# Tuning a nanobody against a HalOD1 protein

The starting design is a 116-residue nanobody that sits against its target mainly through CDR2 and the neighbouring framework. The target is a HalOD1 output domain-containing protein from Halomicrobium, or possibly one domain of it.

Target sequence: MTDGHQSVASTVSPPDDPTLEYEREAEEPLVDAVVAAVGDATGTSVTDLQPLYSAVDPDALEALVESGGDVAIAFEYGSRRVVVDGERSVTVY

Starting design: QVQLQESGGGLVQAGGSLRLSCAASGNTGGINFRGWYRQAPGKEREFVAGILGGMEIYADSVKGRFTISRDNAKNTVYLQMNSLKPEDTAVYYCAAHDRITERDYWGQGTQVTVSS

Here is the predicted structure of the unmutated complex.
Amino acid sequence: MTDGHQSVASTVSPPDDPTLEYEREAEEPLVDAVVAAVGDATGTSVTDLQPLYSAVDPDALEALVESGGDVAIAFEYGSRRVVVDGERSVTVY
Amino acid sequence: QVQLQESGGGLVQAGGSLRLSCAASGNTGGINFRGWYRQAPGKEREFVAGILGGMEIYADSVKGRFTISRDNAKNTVYLQMNSLKPEDTAVYYCAAHDRITERDYWGQGTQVTVSS
Repeated sequence: MTDGHQSVASTVSPPDDPTLEYEREAEEPLVDAVVAAVGDATGTSVTDLQPLYSAVDPDALEALVESGGDVAIAFEYGSRRVVVDGERSVTVY
Repeated sequence: QVQLQESGGGLVQAGGSLRLSCAASGNTGGINFRGWYRQAPGKEREFVAGILGGMEIYADSVKGRFTISRDNAKNTVYLQMNSLKPEDTAVYYCAAHDRITERDYWGQGTQVTVSS
């Protein structure tokens, strides 16, 4: 069985292949976008995922995106590495 | 109360790598943020990378090239800097924030010079 979209191991170095790139809508809350992106990447219903706050402080995440503009934020959620880029991009590896 | 000591700076050619270290000592129990800032001659100090809780935060100018990490046993945060460019030349400062006392702490800085 081949899983064509699972190409990323967590790492500093080698793999550059994200499983999913999610484009956040202008009015979409960031927490909802992150949960949706991981759900899509893992094939898990959003109601079955663990809460985001068990992995990161969602208020801190939101504040960083709103205040910074020019930062990328990386963390582990749902056994995946998630990267939030300041262009409202959510990438799951 | 909290002392931060940077090390690992130096002179390196463009395309090269350096690893900076920031050892913390003293009463660090309230520290919720550890990170790196830099200041080039004639420029304002700018954020480079940090760790806040479980989040790694990177300035756009260094994402994909720099990686922040920590060793809790040594109370040390590292900045691995790869694919260095002359524009990365600066004094690098480590910083910490104590959420209990609301104090910020800074190291004295370490020079990184990237030659073309």

Numbering runs sequentially along each chain, without an antibody scheme. All structures and outcomes here are computed rather than measured, so real binding may differ.

Binder E56, Y58 and D60 form backbone-to-backbone hydrogen bonds with target A74, A72 and D70, respectively, much as neighbouring strands pair. Binder M55 rests in a hydrophobic patch formed by target V56 in a loop, A60, L61 and L64 in a helix, and I73 and F75 in a strand. Binder I57 lies against target L64 and V71, and binder F47 also meets V71. Salt bridges join binder E56 to target R81 and binder K63 to target D85.

Each round makes replacements in the binder's parent sequence, meaning the best design so far.

## Round 1: M to L at position 55

How does leucine fare in the hydrophobic patch?

Prediction: The replacement is expected to hurt, so M55 stays. Leucine keeps most of methionine's contacts but loses target L64, perhaps because it is shorter. Added packing between binder K63 and target D85 does not appear to compensate.

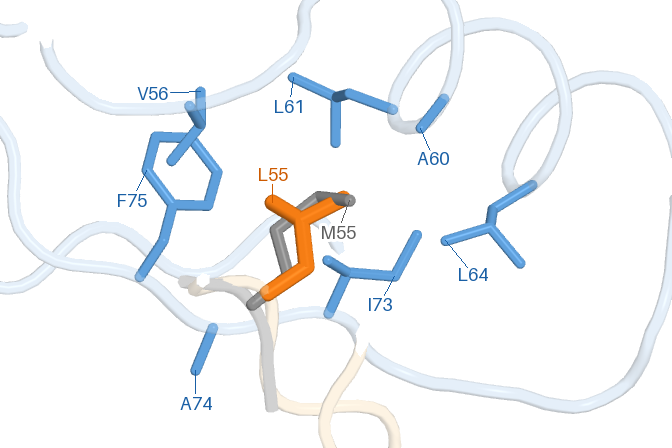
M to L at position 55, with the old side chain gray, the new one orange, and target residues including V56, L64 and F75 blue. Throughout, dashed lines are the polar contacts of just the one model drawn; a bond that most other predictions lack is treated as absent in the text.

## Round 2: M to I at position 55

What does isoleucine do in the same place?

Prediction: This variant is far less likely to bind, by the model, and is dropped. Methionine spans the target's helix and strand, whereas isoleucine yields no reliable complex. Branching next to the backbone may fit this patch poorly.

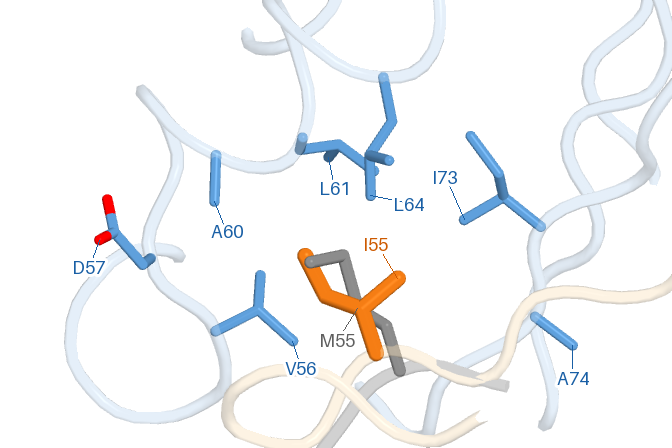
M to I at position 55, near target V56, A60, L61, L64 and I73.

## Round 3: E to T at position 56 and Y to I at position 58

What happens when both strand-pairing residues change together?

Prediction: The pair brings a large predicted loss, and the parent sequence stands. The binder can no longer be placed with confidence. Threonine lacks the charge that pairs with target R81, but the effects of the two replacements cannot be separated here.

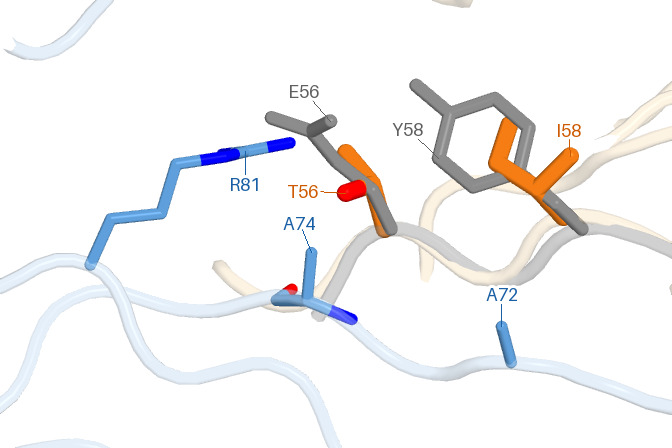
E to T at position 56 and Y to I at position 58, overlaid on the parent's pose beside target A72, A74 and R81.

## Round 4: H to Y at position 97

Does tyrosine at this CDR3 position make a difference?

Prediction: It is predicted to be harmless but no improvement, so H97 stays. Neither residue touches the target consistently. Elsewhere, binder K63 gains packing against target D85, without evident benefit.

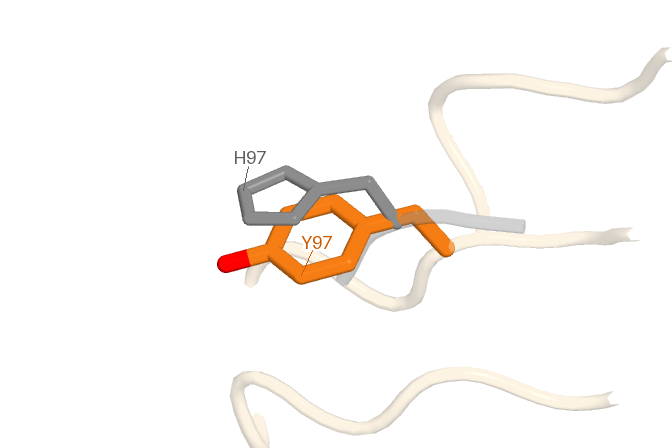
H to Y at position 97, with no target residue close enough to draw.

## Round 5: E to Q at position 56

What follows when glutamate's acid becomes an amide?

Prediction: The design is predicted to bind much more weakly, and E56 is kept. No dependable pose emerges. Glutamine is about the same size but neutral, which suggests that the salt bridge to target R81 matters.

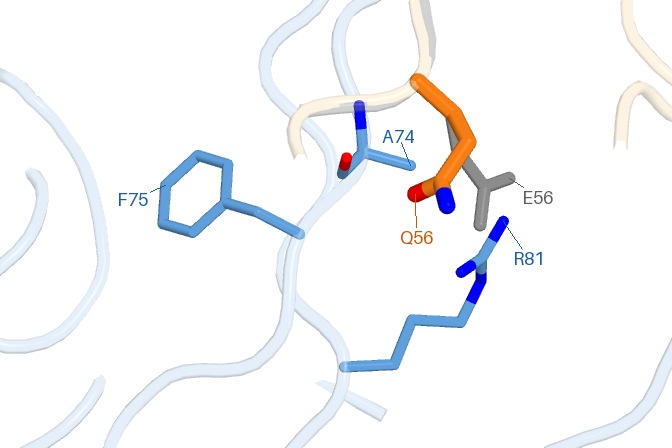
E to Q at position 56, overlaid on the parent's pose near target A74, F75 and R81.

## Round 6: E to Y at position 56

How does an aromatic side chain compare with glutamate?

Prediction: Tyrosine is expected to hurt badly and is discarded. The binder's placement becomes uncertain, plausibly because a bulky neutral ring cannot reproduce the charge pairing with target R81.

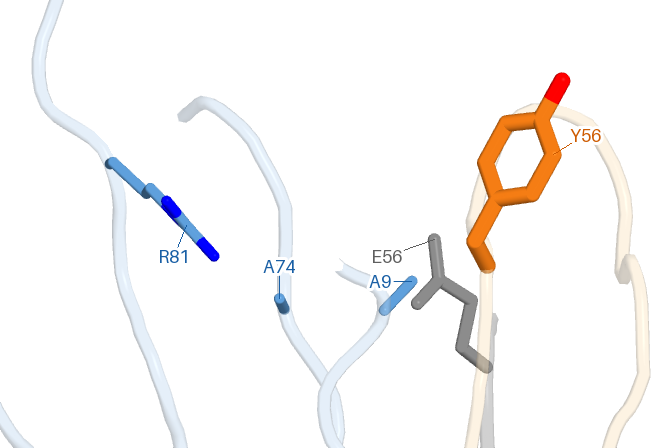
E to Y at position 56, with target A9, A74 and R81.

## Round 7: Y to L at position 58

What is the effect of trading this ring for leucine?

Prediction: Little change in binding is expected, and the parent sequence keeps Y58. Leucine preserves the hydrogen bond to target A72. That bond uses only backbone atoms, which may explain why the ring is dispensable.

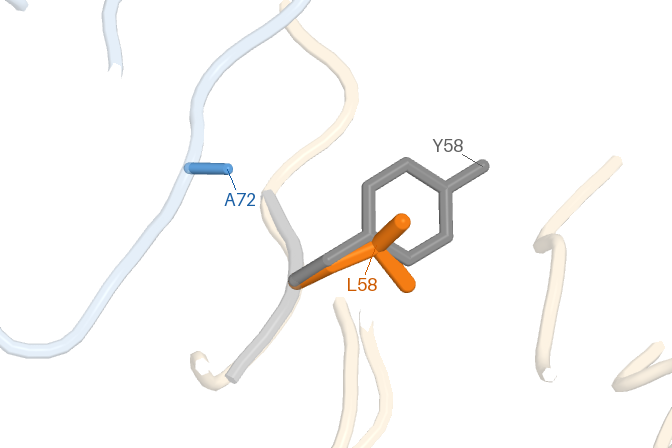
Y to L at position 58, beside target A72.

## Round 8: E to I at position 56

How does a hydrophobic residue fare in glutamate's place?

Prediction: Isoleucine is predicted to be very harmful, so E56 remains. Glutamate bonds to the backbone of target A74 and the side chain of R81, while the variant has no convincing docked arrangement. The missing negative charge is again a likely cause.

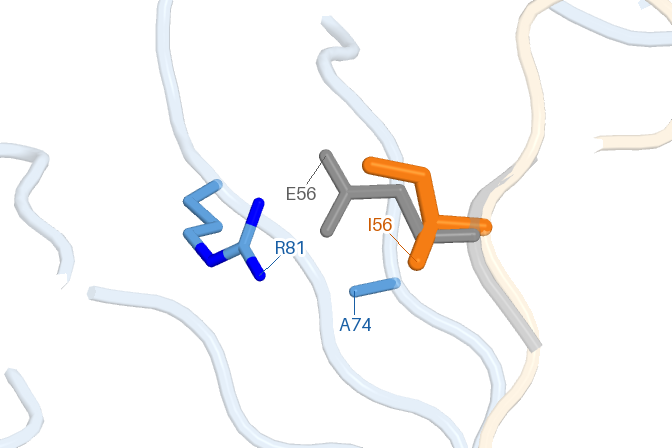
E to I at position 56, overlaid on the parent's pose with target A74 and R81.

## Round 9: Y to D at position 58

What does a short acid do here?

Prediction: Aspartate causes a large predicted loss and is not kept. With no trustworthy pose, the bond to target A72 is in doubt. Since leucine is tolerated, the trouble may be aspartate's charge or its low tendency to form strands.

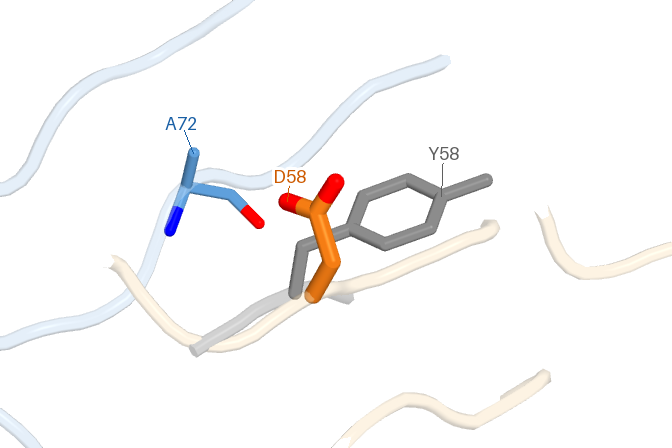
Y to D at position 58, overlaid on the parent's pose beside target A72.

## Round 10: G to N at position 54 and H to Y at position 97

How do these CDR2 and CDR3 replacements perform together?

Prediction: The pair is expected to help, and both enter the parent sequence. Glycine only grazes target A74 and F75, whereas asparagine hydrogen-bonds to the backbone of target A55, in a helix. Binder Y97 makes no lasting contact and is neutral alone in round 4, so N54 is the likelier source of the gain.

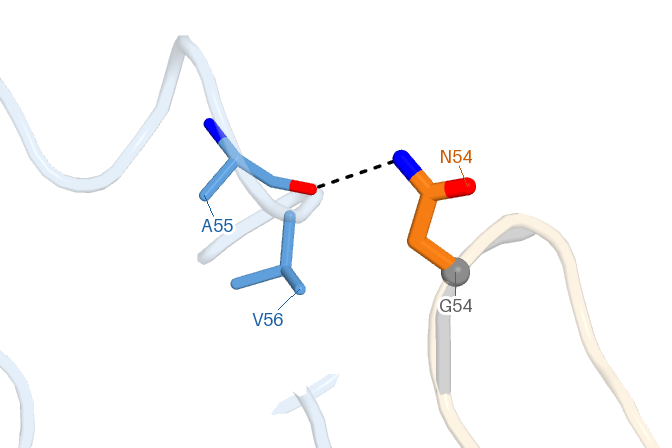
G to N at position 54, next to target A55 and V56.

## Round 11: M to L at position 55

How does leucine behave now that the binder carries N54 and Y97?

Prediction: Much weaker binding is predicted, and M55 is retained. This time the variant has no well-defined place on the target. Shorter reach toward target L64 may contribute, but the contacts do not explain why the penalty exceeds that of round 1.

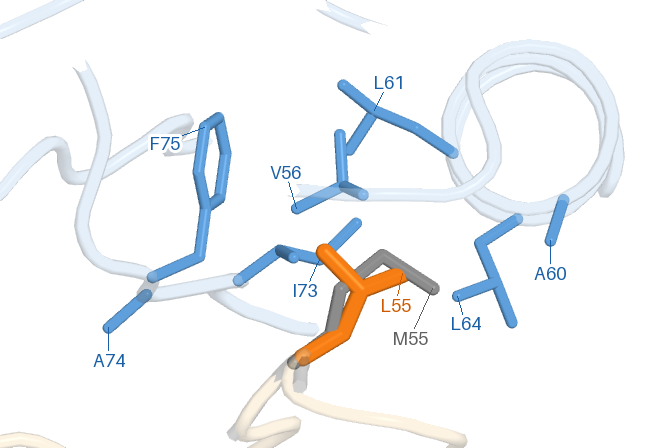
M to L at position 55, among target V56, A60, L61, L64, I73 and F75.

## Round 12: E to I at position 56

What does isoleucine do in the updated parent sequence?

Prediction: It again makes the design far less likely to bind, by the model, and is set aside. No reliable complex appears, suggesting that the hydrogen bond from binder N54 cannot offset losing the bridge to target R81.

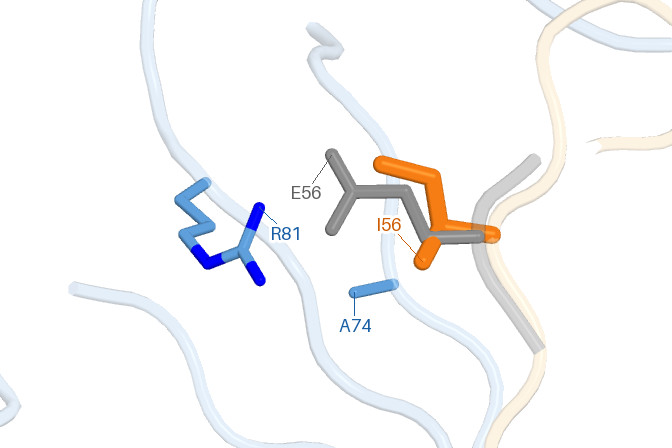
E to I at position 56, superimposed on the parent's pose near target A74 and R81.

## Round 13: R to E at position 99

What comes of reversing a charge in CDR3?

Prediction: The variant is predicted to bind more tightly and becomes the parent sequence. Neither arginine nor glutamate holds a steady contact with the target, so the contacts do not explain this gain.

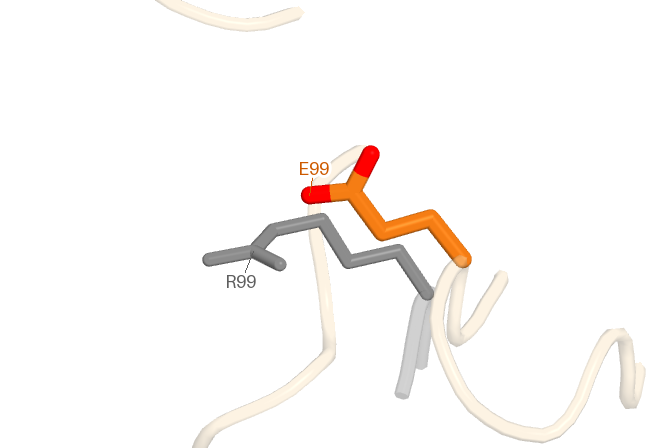
R to E at position 99, with no target residue near enough to show.

## Round 14: N to W at position 54

How does tryptophan compare with asparagine?

Prediction: Tryptophan is predicted to be harmful, and N54 stays. The hydrogen bond to the backbone of target A55 disappears, and the large ring merely brushes target A55, V56, A74 and F75. Such glancing contact seems worth less than a well-placed polar bond.

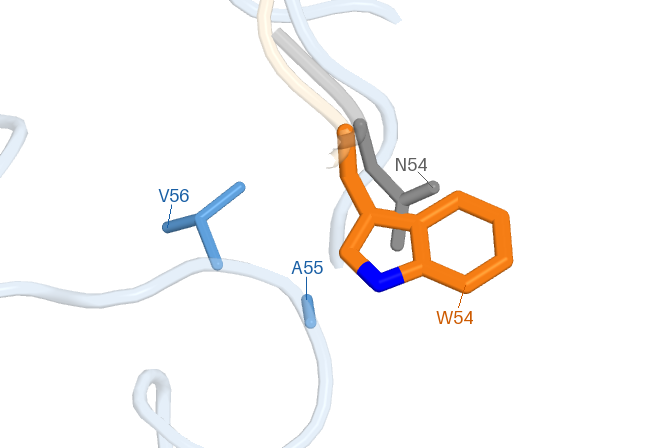
N to W at position 54 near target A55 and V56, with the parent overlaid on the variant's pose.

## Round 15: Y to H at position 97

What happens when the original histidine returns?

Prediction: Binding is expected to stay about the same, so Y97 is carried forward. Neither side chain engages the target steadily. This supports binder N54 as the useful replacement in round 10.

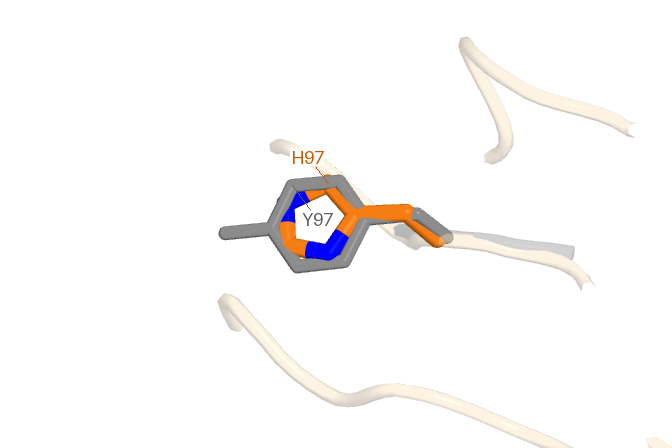
Y to H at position 97, with no target residue within drawing distance.

## Round 16: E to V at position 56

How does the smaller, nonpolar valine fare?

Prediction: Valine gives a predicted loss, though a milder one than earlier replacements here, and E56 stays. It keeps the backbone bond to target A74 and rests against target S10, but the bridge to R81 is gone. The milder penalty could reflect either valine itself or the changed parent sequence.

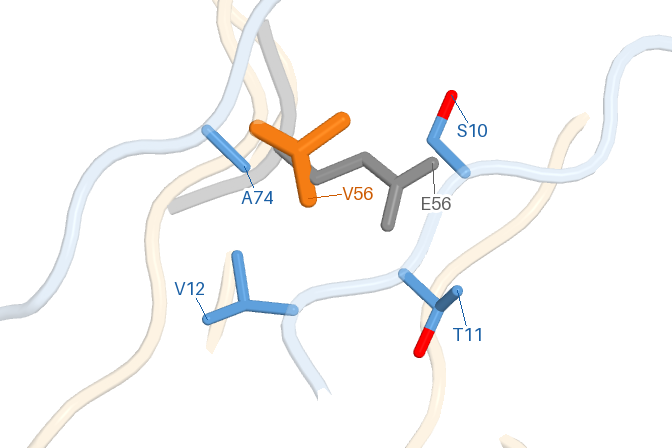
E to V at position 56 near target S10, T11, V12 and A74, with the parent overlaid on the variant's pose.

## Round 17: E to R at position 56

What if this position carries a positive charge?

Prediction: Arginine is expected to hurt severely and is rejected. The binder has no credible pose, plausibly because attraction to target R81 turns into repulsion.

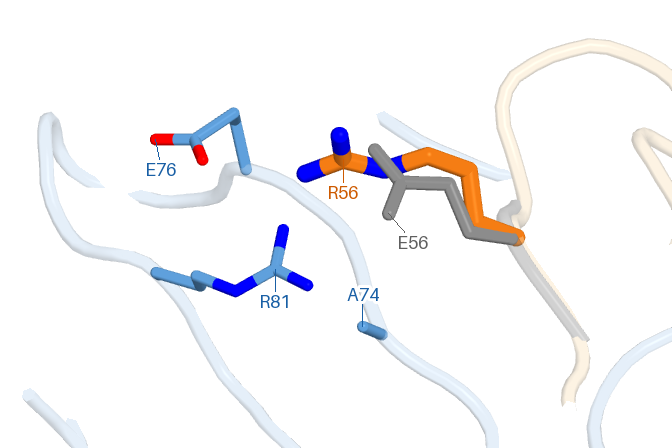
E to R at position 56, overlaid on the parent's pose with target A74, E76 and R81.

## Round 18: M to L at position 55

How does leucine fare alongside binder N54, Y97 and E99?

Prediction: Here it is predicted to be helpful, and L55 joins the parent sequence. As in round 1, it touches target V56, A60, L61, I73 and F75 but loses L64, so the contacts do not explain the reversal. Only binder E99 distinguishes this variant from that of round 11, showing that a predicted effect can depend on a residue outside the interface.

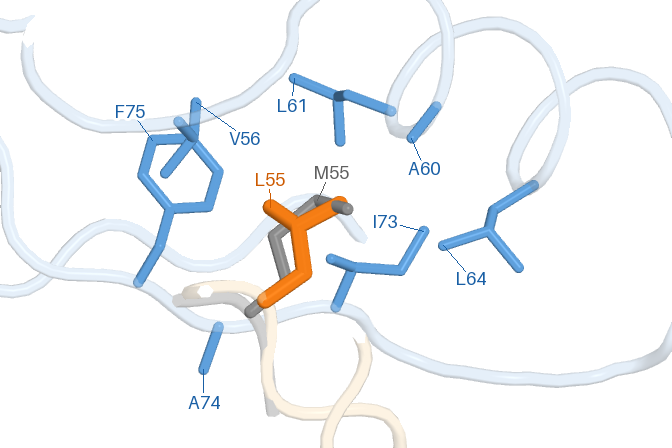
M to L at position 55, surrounded by target V56, A60, L61, L64, I73 and F75.

## The final design

The best design overall comes from round 18. It combines G to N at position 54, M to L at position 55, H to Y at position 97 and R to E at position 99. By the model, it is far more likely to bind than the starting design, and its interface is confidently predicted.

Final sequence: QVQLQESGGGLVQAGGSLRLSCAASGNTGGINFRGWYRQAPGKEREFVAGILGNLEIYADSVKGRFTISRDNAKNTVYLQMNSLKPEDTAVYYCAAYDEITERDYWGQGTQVTVSS

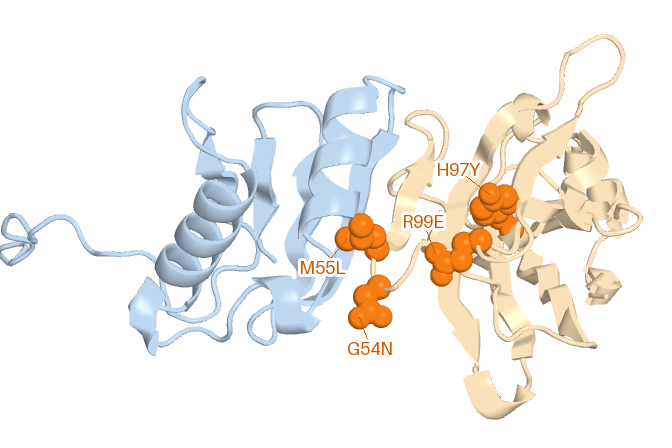
The final complex, with the target pale blue, the binder pale orange and side chains that differ from the start as orange spheres.

## What this target wants from a binder

The predictions favor a CDR2 whose backbone pairs with target A72 and A74. The clearest preference is for glutamate at binder position 56, facing target R81. Every alternative tried, whether polar, hydrophobic or positive, is expected to hurt.

Binder position 55 calls for a hydrophobic side chain against the target's helix and strand: methionine or leucine depending on the remaining sequence, with isoleucine disfavored in its one test. Position 54 does best with asparagine bonding to the backbone of target A55, and less well with bulky tryptophan. Position 58 accepts tyrosine or leucine, while aspartate is best avoided.

Binder F47, I57, D60 and K63 complete the modelled interface but are never varied, so their preferences remain open, including whether D60 pays a price for lying near the acidic target residues D70 and D85. In CDR3, histidine and tyrosine serve about equally at position 97, and the predictions favor glutamate over arginine at position 99 even without a steady contact.